The target is a nucleotidyltransferase from unclassified Chloroflexota.

Target sequence: MKLTRLASEIGVFGSVAREEDTDTSDVDVVVGLDRPDLLALIGIKQELEELLHRPVDVVRYRERMNADLKRRIEQEAVYG

Starting nanobody, numbered sequentially along the chain: QVQLVESGGGLVQPGGSLRLSCAASRSLDDLEVIGWYRQAPGKERESVASHDSGGSIDYADSVKGRFTISRDNAKNTVYLQMNSLKPEDTAVYYCTTVDTEYNRLSWGQGTQVTVSS

In silico complex, binder last:
Amino acid sequence: MKLTRLASEIGVFGSVAREEDTDTSDVDVVVGLDRPDLLALIGIKQELEELLHRPVDVVRYRERMNADLKRRIEQEAVYG
Amino acid sequence: QVQLVESGGGLVQPGGSLRLSCAASRSLDDLEVIGWYRQAPGKERESVASHDSGGSIDYADSVKGRFTISRDNAKNTVYLQMNSLKPEDTAVYYCTTVDTEYNRLSWGQGTQVTVSS
Repeated sequence: MKLTRLASEIGVFGSVAREEDTDTSDVDVVVGLDRPDLLALIGIKQELEELLHRPVDVVRYRERMNADLKRRIEQEAVYG
Repeated sequence: QVQLVESGGGLVQPGGSLRLSCAASRSLDDLEVIGWYRQAPGKERESVASHDSGGSIDYADSVKGRFTISRDNAKNTVYLQMNSLKPEDTAVYYCTTVDTEYNRLSWGQGTQVTVSS
């Protein structure tokens, strides 16, 4: 899959991961990247939006980030 | 959410210069990385230049020696100085970032650069 060439891992969290979403809900996606590669992040967002026909919000996981968001990702994320 | 506003695009002759500006709604120190990408009609997105929080600067090979990224922390603004412009530099240029707090991707609406004889 082309997406795995852009990131070491890609996961879904938020309402989609909790199975509480609707067909029009935004899809929250977390990605693992060794470096903050902006082109890779943009590519992931656009490829996923084309595939899913839904808005996608991309979050890069890192050790220093908002604590509540980090905890949600660690508890909720479903990786492909 | 970080808001980014690009400006400075325009029409210029080959060999000319332009300076693009990207004003951020937050301190540049709150951004993990900020930079520029471009896309011309019918072509894939291309990274141009980036500046990360650790001071590392990267340029695409196609622009090295011609483009310079810089920042003004007091104005929360990143610049892209574009010299020796060529027709192949014609594209919409987007400022983009990932912030340190929420690690969310943001970009502006872009500014058109057209290099034409």

Every structure and binding outcome here comes from prediction, and none has been measured.

## Position 100

What does Thr100Ala do in the binder's CDR3 loop? The predicted effect is neutral. Neither the starting design nor this mutant can be placed reliably on the target, so there are no contacts to compare. The starting design remains the template, the best design so far, from which each mutant is made.

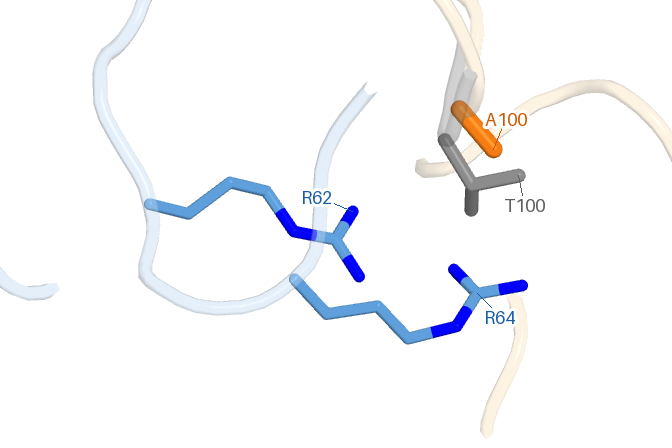
Thr100Ala with target Arg62 and Arg64, showing the old side chain in gray, the new one in orange and target residues in blue. These views use one predicted model apiece and draw its polar contacts as dashes; a bond that most other predictions lack is treated as absent in the text.

## Positions 32, 34, 97 and 104

How does Glu32Tyr/Ile34Met/Thr97Met/Arg104Trp, spanning CDR1 and CDR3, fare? It is a poorer predicted binder and is dropped. With no dependable binding mode before or after, contacts cannot explain the decline, and no single substitution can be blamed.

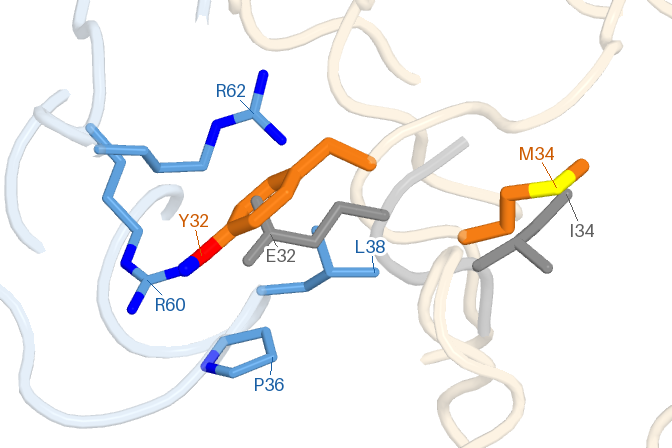
Glu32Tyr/Ile34Met with target Pro36, Leu38, Arg60 and Arg62.

## Position 53

What follows from Ser53Gly in CDR2? The predicted effect is positive, and this mutant becomes the template. The complex now takes a definite arrangement, although Gly53 makes no consistent contact with the target. Glycine allows backbone angles that serine disfavors, so the benefit may come indirectly, through loop shape.

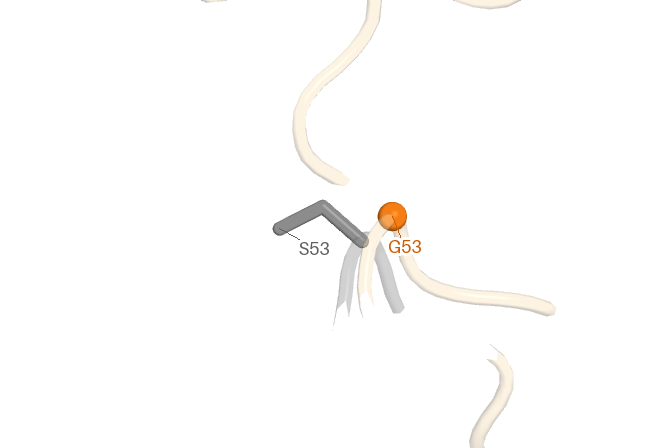
Ser53Gly, with no target residue near enough to draw.

## Position 32

What happens when Glu32Arg reverses a charge in CDR1? The mutant is a far poorer predicted binder. In the template, Glu32 rests against target Pro36 and Arg62 and forms salt bridges with target Arg60 and Arg62. With arginine, the binder's placement becomes uncertain, plausibly because repulsion replaces attraction at this basic patch. Glu32 stays.

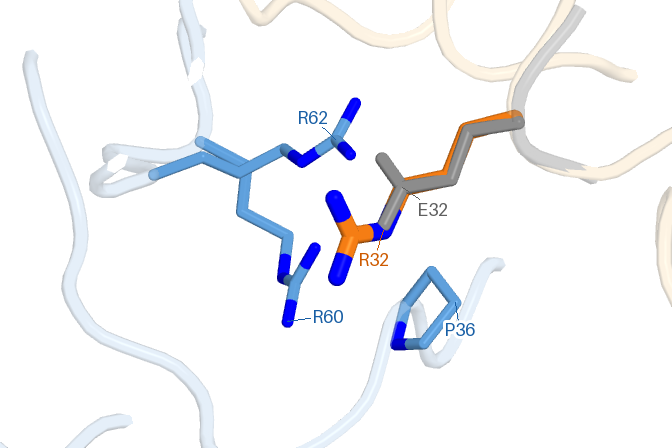
Glu32Arg laid onto the template's pose, with target Pro36, Arg60 and Arg62.

## Position 102

How does CDR3 respond to Tyr102Arg? The predicted effect is negative. Tyr102 lies against target Asn66 and Leu69, whereas the mutant has no reliable docking position. An aromatic ring probably suits this partly nonpolar surface better than a flexible, charged chain, and the template keeps it.

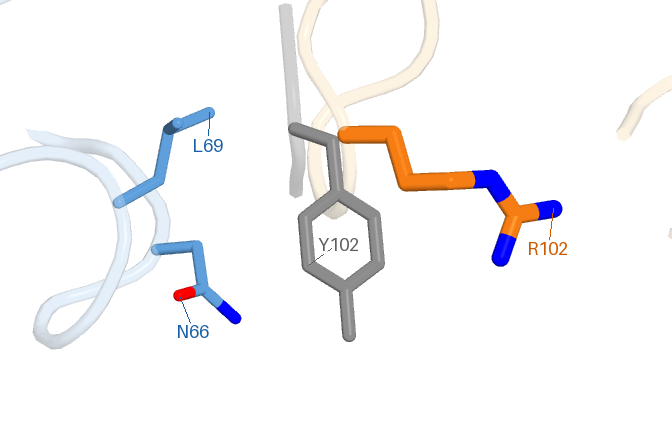
Tyr102Arg with target Asn66 and Leu69.

## Positions 32, 100, 104 and 105

What comes of Glu32Leu/Thr100Leu/Arg104Lys/Leu105Tyr? It is a much poorer predicted binder, with no well-defined complex, and is discarded. In the template, Thr100 only grazes the target, but Arg104 pairs with target Asp28 and Asp57. Leu105 nestles among target Leu41, Ile42, Lys45 and Val58, sharing a backbone hydrogen bond with the last. Losing the Glu32 salt bridges or crowding the Leu105 site could each hurt, but their effects cannot be separated here.

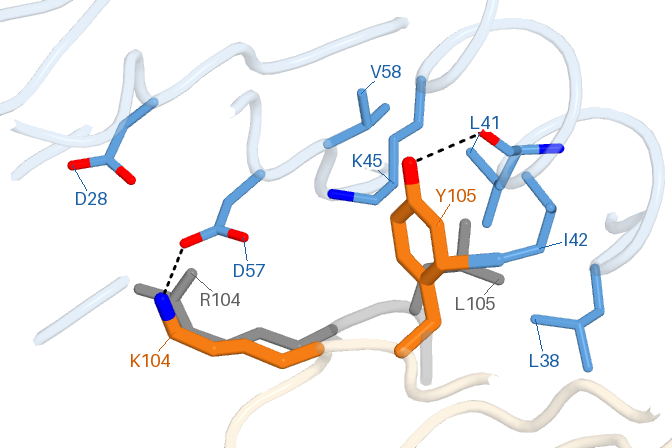
Arg104Lys/Leu105Tyr with target residues including Asp28, Leu41, Ile42, Asp57 and Val58.

## Positions 52, 98, 100 and 103

What does Asp52Trp/Val98Leu/Thr100Ala/Asn103Gly do? The mutant is a better predicted binder and becomes the template. In CDR2, Trp52 reaches target Pro36, where aspartate had no steady partner. In CDR3, Leu98 sits against target Leu41 and Arg60, whereas valine only brushed the surface. Ala100 and the unchanged Glu101 gain backbone hydrogen bonds to target Arg62.

Gly103 keeps the backbone bond with target Arg60 but gives up asparagine's packing against target Arg60, Arg62 and Met65. Other losses include the salt bridge from Arg104 to target Asp28. Added nonpolar contact and a closer backbone fit may outweigh these, though the credit belongs to the set.

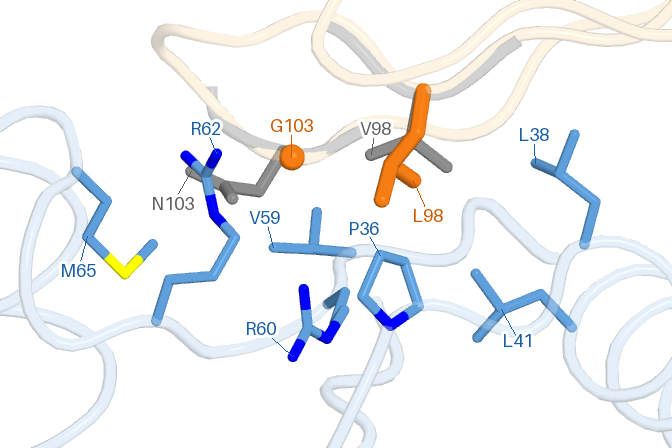
Val98Leu/Asn103Gly with target residues including Leu38, Leu41, Arg60, Arg62 and Met65.

## Position 103

What if Gly103Glu puts an acid beside the target's arginines? The predicted effect is negative, so glycine stays. Glu103 retains the backbone bond, adds packing and forms salt bridges with target Arg60 and Arg62. However, binder Ala100 and Glu101 lose their backbone hydrogen bonds to target Arg62, suggesting that the new side chain displaces a more favorable arrangement.

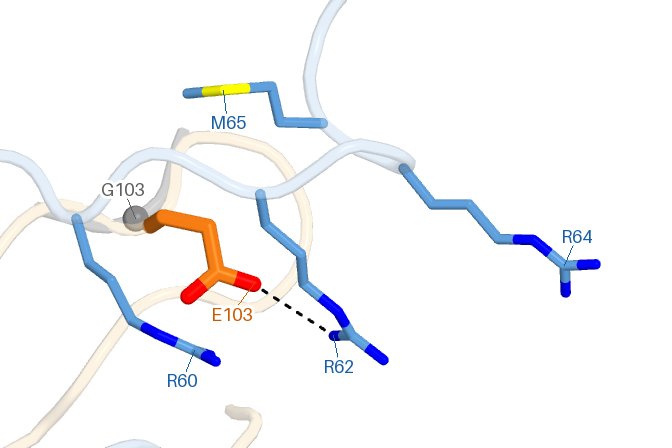
Gly103Glu with target Arg60, Arg62, Arg64 and Met65.

## Position 96

How does Thr96Arg fare at the base of CDR3? It gives a poorer predicted binder and is set aside. Either residue touches target Leu38 and Ile42, while contact with target Leu39 shifts from binder Arg45 to Tyr37 and Ser47. The contacts offer no clear explanation, although a charge may be costly on this hydrophobic helix face.

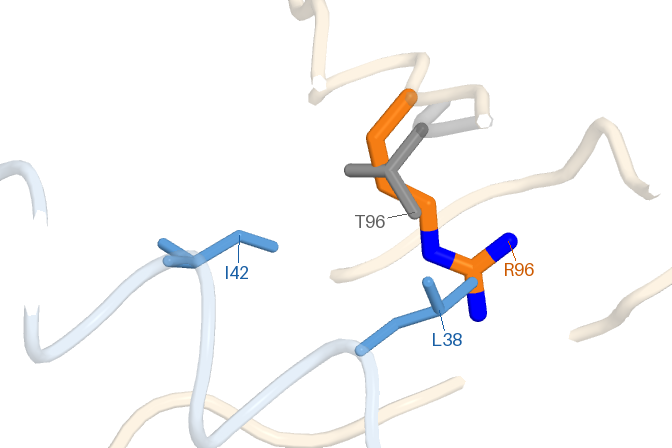
Thr96Arg with target Leu38 and Ile42.

## Position 58

What changes when Asp58Glu lengthens an acidic side chain in CDR2? Predicted binding is about the same, and the template is unchanged. Neither residue engages the target consistently, which probably explains the indifference.

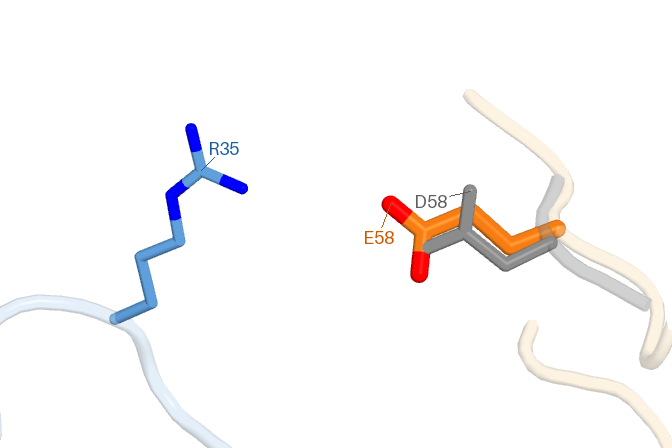
Asp58Glu with target Arg35.

## Position 105

What does Leu105Met, an exchange of hydrophobic residues, bring to CDR3? Its predicted effect is negative. Methionine still meets target Leu41, Ile42 and Val58, but loses the contact with target Lys45 and the backbone hydrogen bond with target Val58. Branched leucine, which is retained, may seat the loop more accurately along the target's strand.

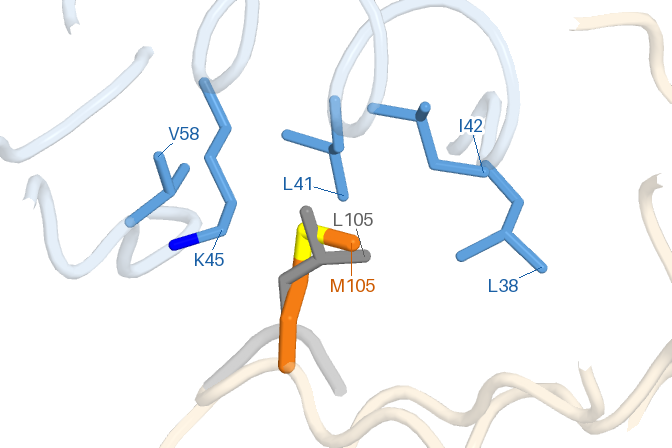
Leu105Met with target Leu38, Leu41, Ile42, Lys45 and Val58.

## Position 104

What does Arg104Trp do on its own? It makes a better predicted binder, which becomes the template. By this stage Arg104 contacts only target Val59, while tryptophan spreads across target Phe13, Asp57, Val58, Val59 and Leu69. Binder Leu98 also gains contact with target Leu38, and the Tyr102 backbone bonds to target Arg62. The broad ring seems to cover this largely nonpolar patch more fully. The same substitution appeared in an earlier, poorer combination, so a group's outcome need not apply to each member.

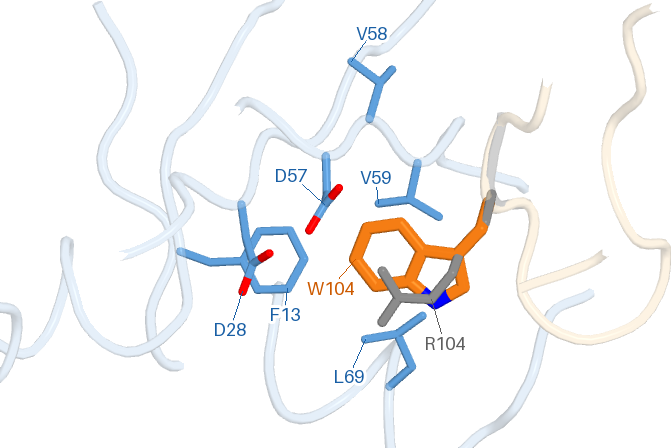
Arg104Trp with target Phe13, Asp28, Asp57, Val58, Val59 and Leu69.

## Position 101

What happens when Glu101Ser shortens a CDR3 side chain? The result is a poorer predicted binder. Serine preserves the backbone hydrogen bonds with target Arg62 and Asn66, but loses glutamate's packing and additional hydrogen bond to the latter. It is probably too short to reach, and Glu101 stays.

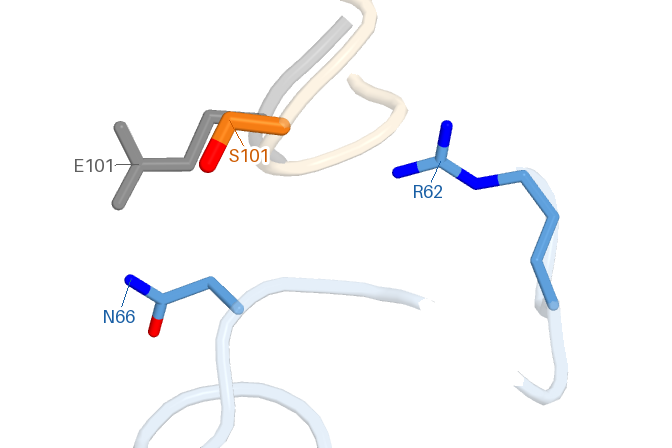
Glu101Ser with target Arg62 and Asn66.

## Position 98

How does CDR3 take Leu98Phe? The predicted effect is strongly negative, and leucine is kept. Phenylalanine touches target Leu38 and Leu41, as leucine does, and adds target Pro36 and Arg60, so contacts alone do not account for the decline. The rigid ring may simply be too bulky for the space.

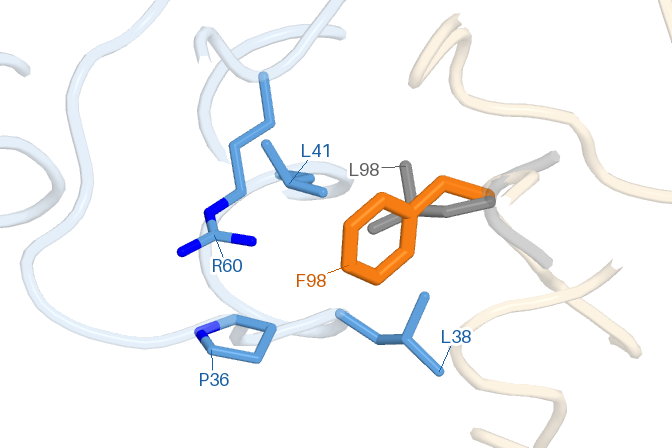
Leu98Phe with target Pro36, Leu38, Leu41 and Arg60.

## Position 52

What follows when Trp52Tyr swaps aromatic rings in CDR2? The predicted effect is positive, and the template takes on tyrosine. Both rings lie against target Pro36, but binder Glu32 and Leu98 now meet that proline too, and binder Ser47 reaches target Leu39. The smaller ring may let its neighbors settle closer.

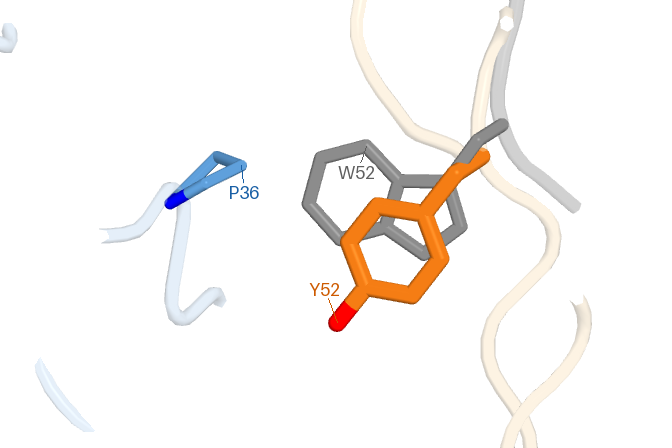
Trp52Tyr with target Pro36.

## Position 99

What does Asp99Ala do in CDR3? The mutant is a far poorer predicted binder, so Asp99 remains. Both residues merely skim target Arg62, and the only lost contact is between binder Arg45 and target Gln46. That hardly explains so large a change; the aspartate may help hold the loop in shape.

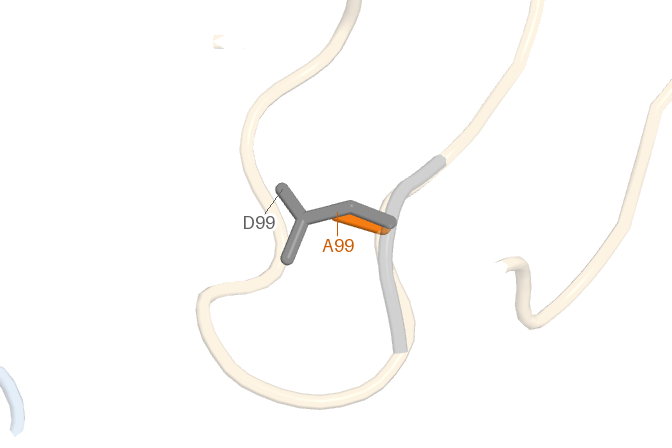
Asp99Ala, with no target residue near enough to draw.

## Positions 32, 50, 102 and 105

How does Glu32Gly/Ser50Gly/Tyr102Ile/Leu105Asp, spread over all three CDRs, fare? The predicted effect is strongly negative, and the template stands. The mutant cannot be placed with confidence. Ser50 only brushed target Leu38, but the other substitutions remove the acid facing target Arg60 and Arg62, take the ring from target Asn66 and Leu69, and put a charge where leucine met target Leu41 and Ile42. Any of these could contribute.

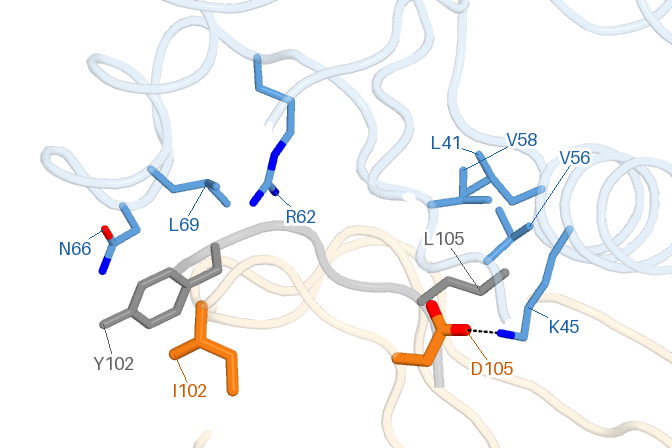
Tyr102Ile/Leu105Asp with target residues including Leu41, Lys45, Val58, Asn66 and Leu69.

## The resulting design

The best design overall carries Asp52Tyr/Ser53Gly/Val98Leu/Thr100Ala/Asn103Gly/Arg104Trp. It is a far better predicted binder than the start, with a confidently modelled interface.

Final sequence: QVQLVESGGGLVQPGGSLRLSCAASRSLDDLEVIGWYRQAPGKERESVASHYGGGSIDYADSVKGRFTISRDNAKNTVYLQMNSLKPEDTAVYYCTTLDAEYGWLSWGQGTQVTVSS

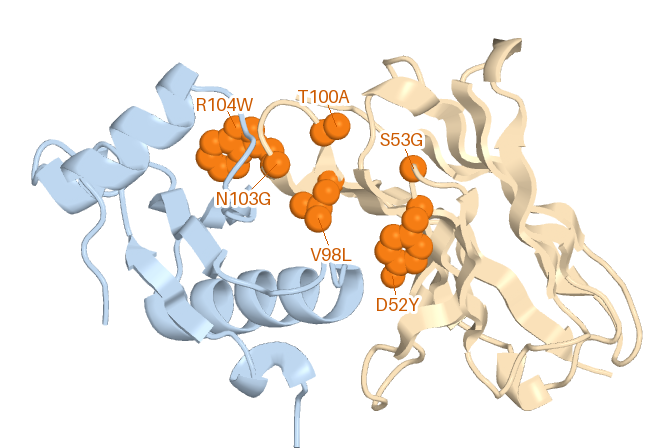
The final complex, with the target in pale blue, the binder in pale orange and side chains that differ from the start as orange spheres.

The predictions favor an interface led by CDR3. Leucines at 98 and 105 suit the hydrophobic helix face around target Leu41, and tryptophan at 104 covers the patch around target Phe13 and Val59. Binder residues 103 and 105 pair through their backbones with target Arg60 and Val58, while glycine at 103 appears to leave room for target Arg62 to bond with the backbone of binder residues 100 to 102. Glutamate at 101 and tyrosine at 102 are preferred beside target Asn66.

Outside CDR3, the models favor an acid at 32 facing the target's arginines, tyrosine at 52 against target Pro36, and glycine at 53. The binder's framework residues Tyr37, Arg45, Ser47 and Trp107 also cover the helix, though none is varied here.

The predictions argue against arginine at 32, 96 or 102, phenylalanine at 98, serine at 101, glutamate at 103 and methionine at 105. They also favor keeping Asp99, however little it touches the target.